# A nanobody against a clostridial HicB antitoxin

The nanobody covered a surface of a Clostridium type II HicB family antitoxin where a helical patch adjoins a strand. All structures and binding outcomes here came from computed models of the complex, not from measurements.

Target sequence: MNVKLKIPVIIYKEGDTFTAEYVGLKNIEYGYSTLEELKKDFIKGIESGIEGLVEHNLSIPDTETIIKELRGELELQSFEMIQSIEFIEYTITA

Starting nanobody: DVQLVESGGGLVQPGGSLRLSCAASESLSSVIFDAWYRQGPGEQRELVAVILIQLGEFYADSVKGRFTISRDNAKNMVYLLMSNLRPEDTAVYYCNRNSGGPWGQGTQVTVSS

Folding the sequences together gives this model.
């Protein structure tokens, strides 16, 4: 059965580099030189996050849980560091 | 994707107010996130305000207390009410409701000192 997720990716800019936080997947990818390089990795970053959850015997979160985590990040983060927030659709085949 | 059209910008004096509107060409019944971004001359686009439906509204520190984001789900409209405008608020304002594209043309806000 296919499970469809919408993964919020918070893109931070700090100095000259970009960072991607994959909300709900416990994955943060640092050190991109350009937004274009970061965006090329969206799917790889999601897959890495999911693999990490499975390796640590953690459940893959549903959309409701992910959005609550996004709310928490928005409450804590300075918008000055946020370049954009992008939602990436991903399907898990079971 | 859905076409977004921003409007409501203009020339205003410092301390003035404007209401920006964002219309989508189609209803997005599952849309839970709407945001306003702005881009000043020679600057990168920056996040200004976010609304997560039924979970809250969030603002950049530079606009807290002055800007209010709201949403009319029946009309599929998002608004940005801007008050006490300052010259540094001068920018093209863009709405985005499902992440990094497609972007509309934006609406120009100019606050002249």

Residues are numbered sequentially along each chain, not by an antibody scheme. Each variant was built on and compared with the best design so far, called the template.

## The helical patch and the strand beside it

The edit L55M changed a CDR2 leucine that lay against the target's Ile67 and hydrogen-bonded through its backbone to Arg71. With it, the modelled complex seemed just as tightly bound. Methionine touched both target residues without that bond, suggesting some latitude here.

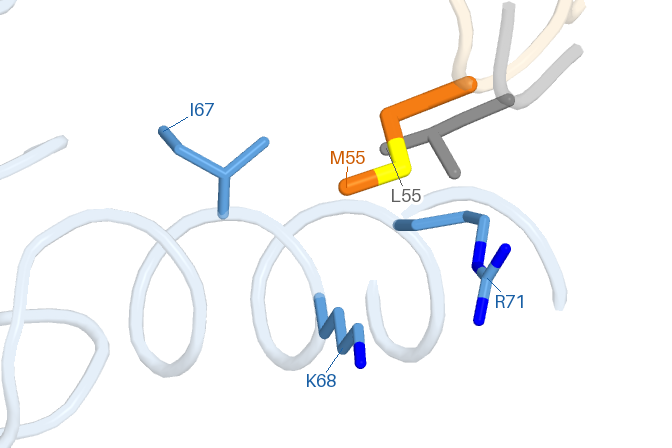
L55M near Ile67, Lys68 and Arg71, with the old side chain gray, the new one orange and target residues blue. In every panel, a dashed line is a polar contact in that particular model; a bond that most other predictions lack is treated as absent in the text.

In CDR3, S99E replaced a serine that touched the target's Phe87 and hydrogen-bonded to its backbone. For predicted binding, the edit was inconsequential. Glutamate only grazed Phe87, so the serine's bond was apparently dispensable.

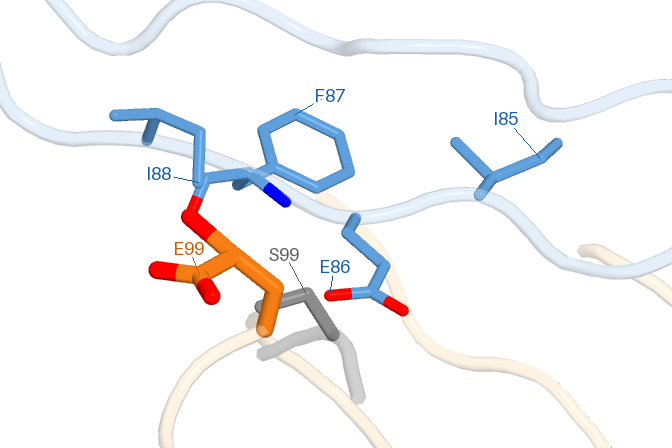
S99E beside target residues Ile85 to Ile88.

V50W enlarged a CDR2 valine that rested on the target's Leu74 and Phe79. The binder's engagement was predicted to be severely impaired. No reliable pose emerged, perhaps because the indole ring could not fit where valine had.

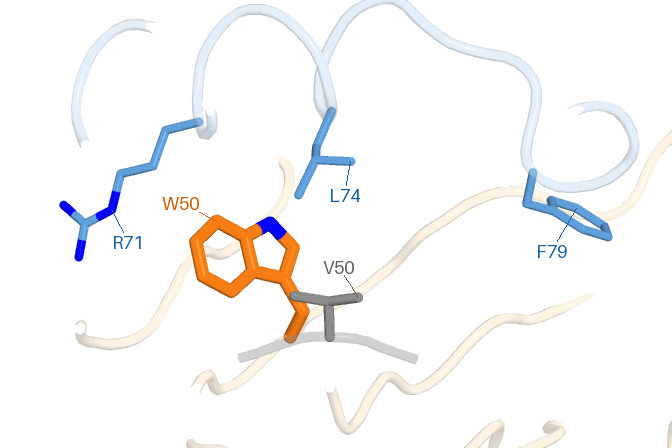
V50W with the target's Arg71, Leu74 and Phe79.

One variant combined S30P and I32G in CDR1 with L55R. Ser30 had grazed the target's Lys6, Ile32 had touched Ile67, and Leu55 had met Ile67 and Arg71. The modelled complex seemed more loosely bound. Arg55 kept the leucine's contacts and added a salt bridge to the target's Glu64, but neither new CDR1 residue held a steady contact. That loss may have outweighed the bridge, though no edit was tested alone.

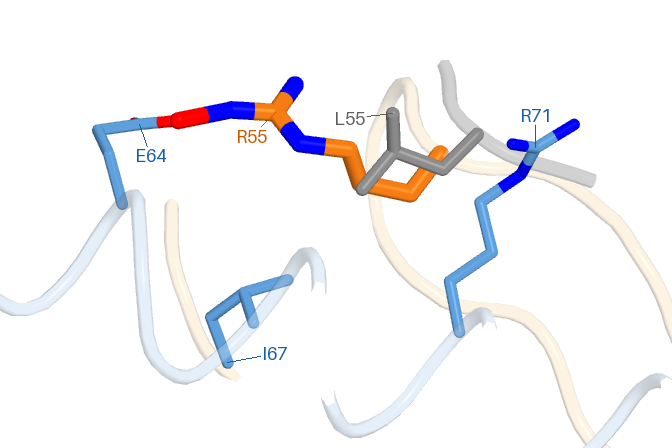
L55R with the target's Glu64, Ile67 and Arg71.

L52E put a charge in place of a CDR2 leucine lying against the target's Arg71 and Leu74. For predicted binding, this was harmful, and the pose became uncertain. Although glutamate can pair with arginine, the site probably needed leucine's nonpolar shape.

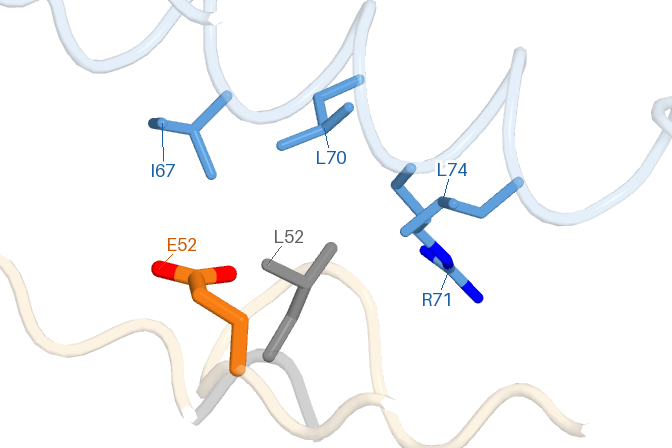
L52E, overlaid on the template's pose, with the target's Ile67, Leu70, Arg71 and Leu74.

I32M, L55A and G100N together changed both binder residues touching the target's Ile67, along with a CDR3 glycine that skimmed Ile85 and Glu86. Engagement was expected to be preserved. Met32 reached Ile67 and Phe87, Ala55 touched only Arg71, and Asn100 brushed Phe87 and Ile88, while the binder's Leu52 lost contact with Leu74. Gains and losses may have cancelled.

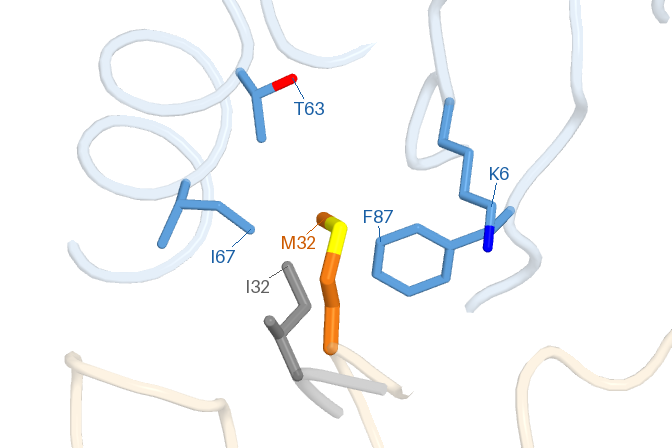
I32M among the target's Lys6, Thr63, Ile67 and Phe87.

I32L exchanged the isoleucine on the target's Ile67 for its isomer. The modelled complex seemed no tighter or looser. Leucine kept the contact, and the binder's Ser99 gained a hydrogen bond to the backbone of Ile85. The exact branching at position 32 appeared to matter little.

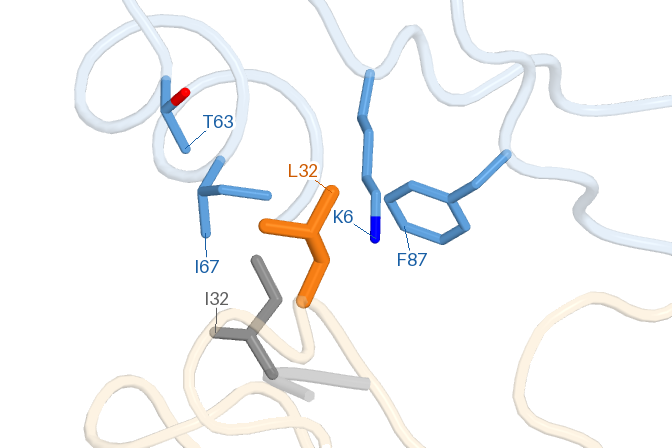
I32L among the target's Lys6, Thr63, Ile67 and Phe87.

V50T swapped a methyl for a hydroxyl in the valine facing the target's Leu74 and Phe79. The edit was predicted to harm binding, and no dependable pose was found. Threonine is nearly valine's size, so the likely cost was placing a polar group against nonpolar partners.

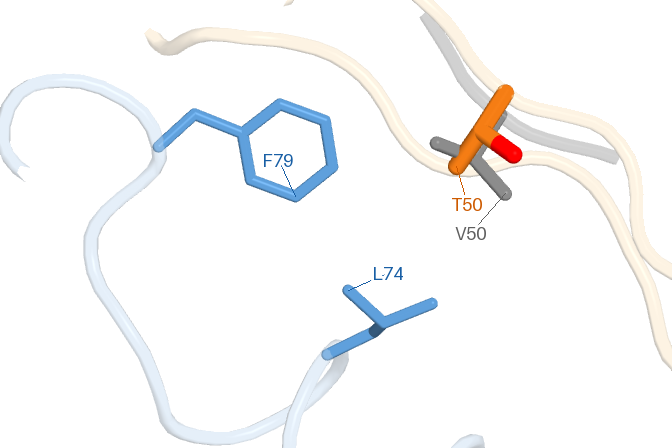
V50T with the target's Leu74 and Phe79.

G100T added a side chain where glycine had only skimmed the target's Ile85 and Glu86. Predicted engagement was unchanged. Threonine settled against Glu86, Phe87 and Ile88, showing that extra contact need not improve a design.

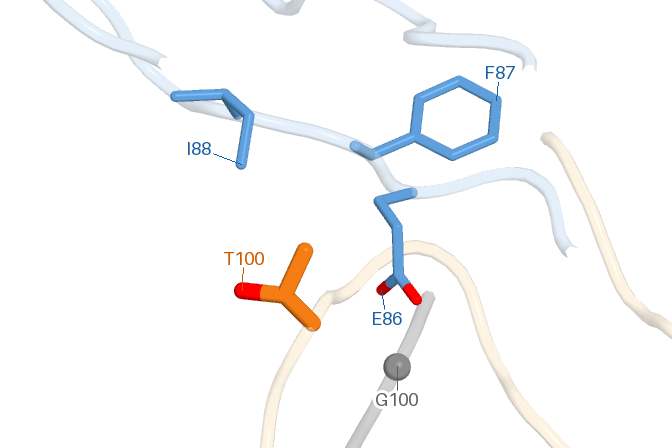
G100T beside the target's Glu86, Phe87 and Ile88.

L52Y introduced an aromatic ring where leucine met the target's Arg71 and Leu74. The modelled complex seemed far more loosely bound and had no reliable pose. The rigid ring was probably too bulky to sit against the helix.

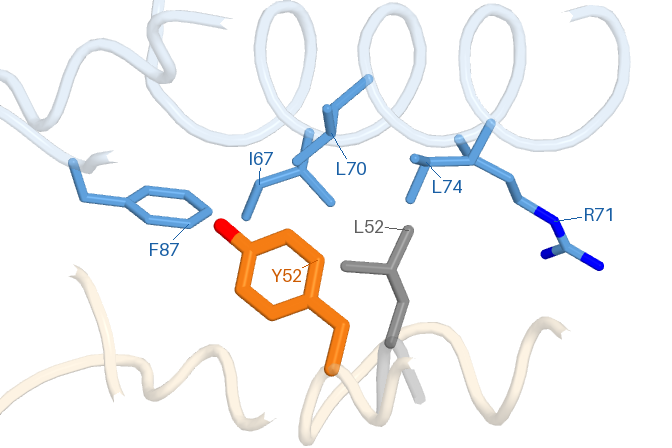
L52Y with the target's Ile67, Leu70, Arg71, Leu74 and Phe87.

Y59E replaced a CDR2 tyrosine that made only glancing contact with the target's Phe79. For predicted binding, it was harmful. Glutamate grazed Phe79 in the same way, so the contacts did not explain the decline.

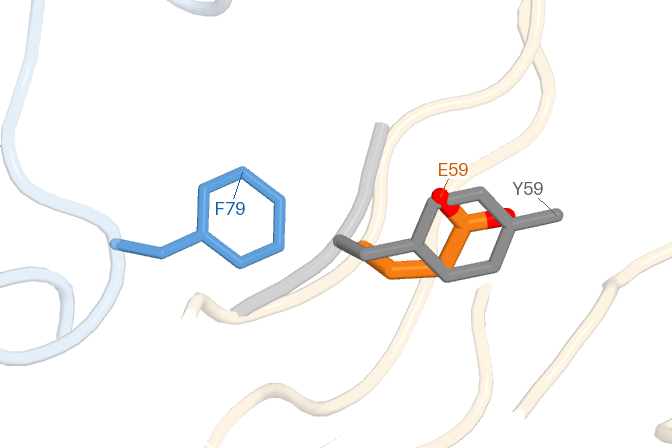
Y59E near the target's Phe79.

## CDR3 at the strand and CDR2 at the helix

S99Q lengthened the serine bonded to the backbone of the target's Phe87. Engagement was expected to be preserved. Glutamine made no lasting target contact, again suggesting that this side chain contributed little.

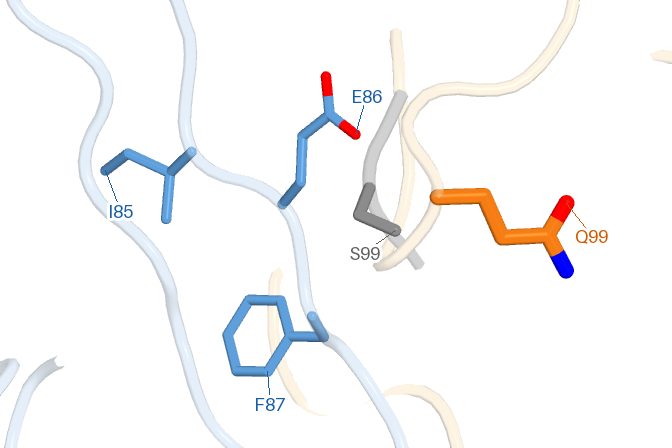
S99Q beside the target's Ile85, Glu86 and Phe87.

V50P, L52I and G100N altered the two CDR2 residues on the target's Leu74 and the glycine near Ile85 and Glu86. Together they left the modelled complex looser, with an uncertain pose. Proline may have distorted the backbone, or isoleucine may have fitted poorly, but their effects could not be separated.

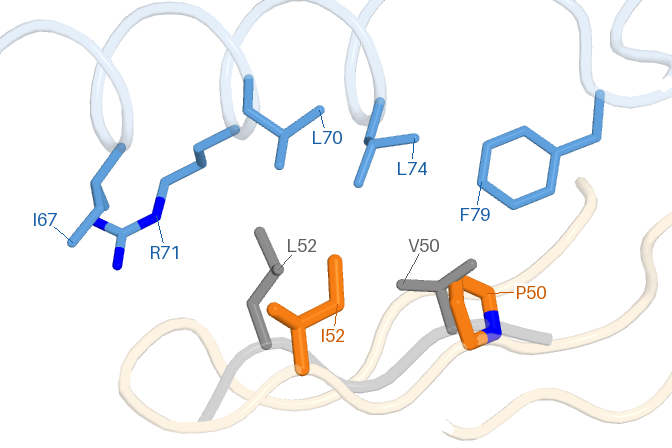
L52I and V50P with the target's Ile67, Leu70, Arg71, Leu74 and Phe79.

N98E placed an acid in CDR3, where asparagine had only brushed the target's Lys6 and Phe87. For predicted binding, the edit was beneficial. Glu98 formed a salt bridge with Lys6, lay against Phe87 and made a backbone-to-backbone hydrogen bond with it. Pairing with the lysine plausibly held the loop against the strand. This variant became the template.

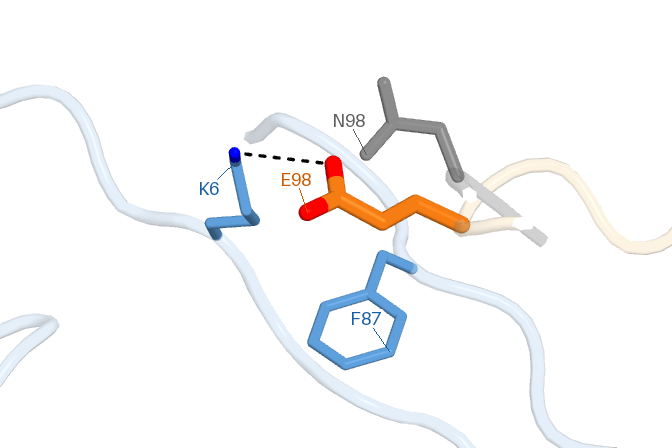
N98E with the target's Lys6 and Phe87.

L52W enlarged the leucine that now touched the target's Leu70, Arg71 and Leu74. Engagement was predicted to be greatly impaired, and no trustworthy pose remained. As with tyrosine, crowding was the likely cause.

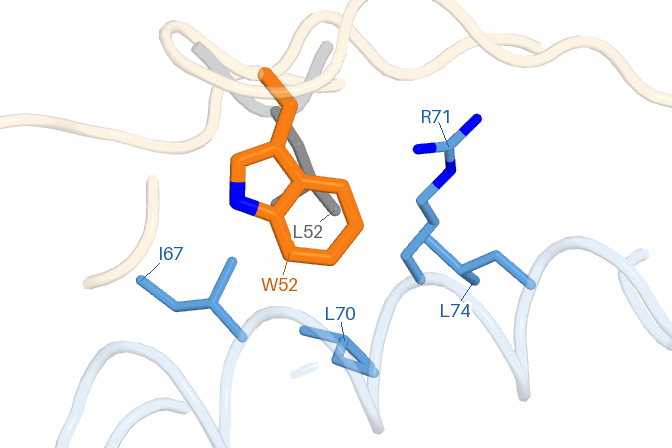
L52W with the target's Ile67, Leu70, Arg71 and Leu74.

V50M came with R97F and G100H in CDR3. Val50 had rested on the target's Leu74 and Phe79, Arg97 had grazed Ile85, and Gly100 had skimmed Lys39, Ile85 and Glu86. The modelled complex seemed much more loosely bound. Met50 kept the valine's partners and added Ile85, His100 touched Phe42, and Phe97 found no steady partner, while the binder's Phe58 lost contact with Glu75. Three larger or reshaped side chains may have disturbed the fit, but none could be singled out.

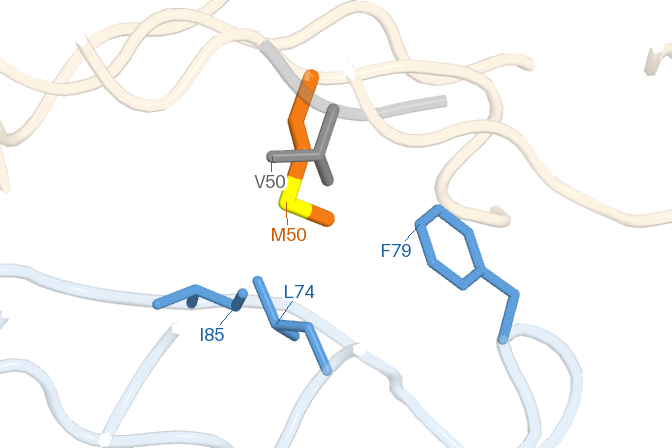
V50M with the target's Leu74, Phe79 and Ile85.

## The helical patch and the flanking loops

F58S removed a CDR2 ring that lay across the target's Arg71, Leu74 and Glu75. The edit was predicted to benefit binding. Serine hydrogen-bonded to Glu75. In the binder's framework, Gln44 gained hydrogen bonds to the backbones of the target's Lys13 and Glu80, and Glu46 came against Glu80. A small hydroxyl probably suited the acidic Glu75 and let the framework settle closer. The edit joined N98E in the template.

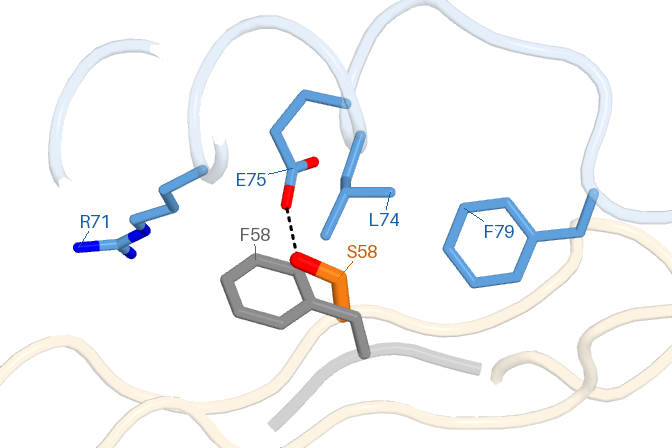
F58S with the target's Arg71, Leu74, Glu75 and Phe79.

R97M, E98R and S99R rewrote a stretch of CDR3. Arg97 and Ser99 had only brushed the target's Ile85 and Glu86, respectively, whereas Glu98 held Lys6 and Phe87. Predicted engagement was severely impaired, with no reliable pose. Reversing the charge opposite Lys6 was a plausible cause, although the other edits could have contributed.

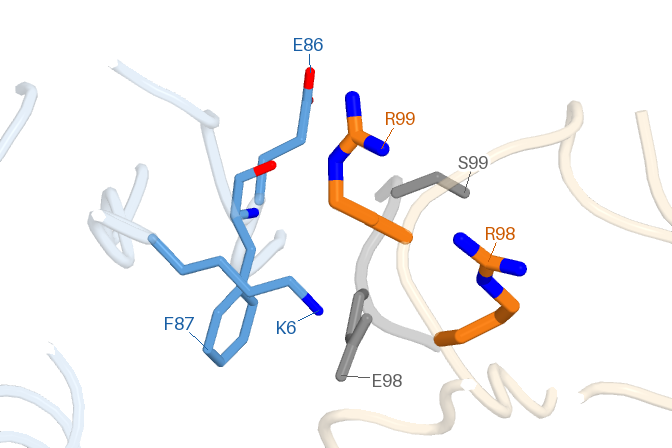
E98R and S99R, overlaid on the template's pose, with the target's Lys6, Glu86 and Phe87.

F33L, L55E and S58T were made together. Phe33 in CDR1 had rested on the target's Ile85 and Phe87, Leu55 had touched Ile67 and Lys68 with a backbone bond to Arg71, and Ser58 had bonded to Glu75. With these edits, the modelled complex seemed more tightly bound.

Leu33 kept both of its partners. Glu55 retained the backbone bond and lay against Lys68 and Arg71, whose positive charges may have suited it, though no salt bridge appeared. Thr58 kept the bond to Glu75 and added contacts with Leu74 and Phe79, presumably through its methyl group. The binder's Ile32 also reached Lys6. No single edit could be credited, and all three were carried forward.

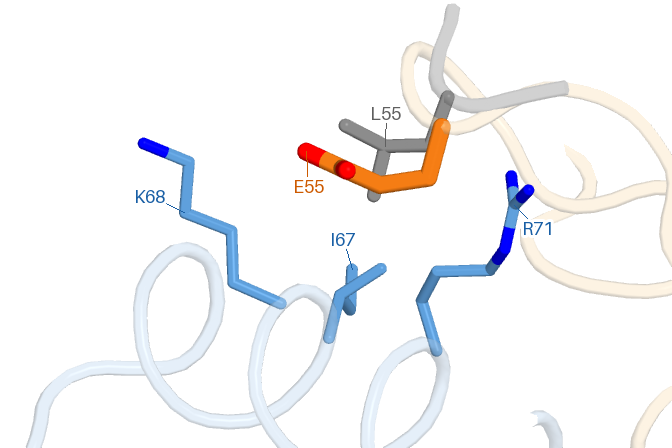
L55E with the target's Ile67, Lys68 and Arg71.

## The assembled interface

That variant was the best overall. It differed from the starting nanobody by F33L, L55E, F58T and N98E, and was predicted to bind far better, with a confidently modelled interface.

Final nanobody: DVQLVESGGGLVQPGGSLRLSCAASESLSSVILDAWYRQGPGEQRELVAVILIQEGETYADSVKGRFTISRDNAKNMVYLLMSNLRPEDTAVYYCNRESGGPWGQGTQVTVSS

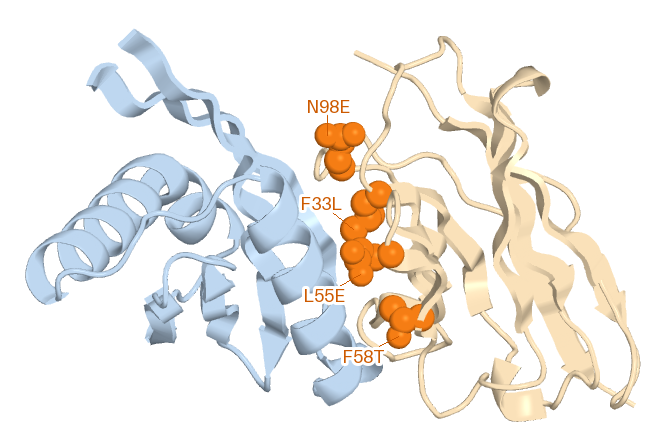
The final complex, with the target pale blue, the binder pale orange and side chains that differ from the start as orange spheres.

The predictions favored compact nonpolar side chains against the target's helical patch, with Val50 on Leu74 and Leu52 on Leu70 and Arg71. Aromatic and polar replacements at these positions fared poorly and are best avoided. Nearby, the models preferred a small hydroxyl-bearing residue at binder position 58, facing Glu75. Along the strand they favored glutamate at position 98, paired with the target's Lys6 and backbone-bonded to Phe87.

The better models also kept nonpolar residues at binder positions 32 and 33, against the target's Ile67, Ile85 and Phe87. Framework residues Tyr37, Gln44, Arg45 and Leu47 supplied hydrogen bonds to the target's backbone, but were never varied. Binder positions 55, 99 and 100 tolerated some substitution, whereas the predictions argued against replacing Tyr59 with an acid and, less certainly, against glycine at 32 or a positive charge at 98.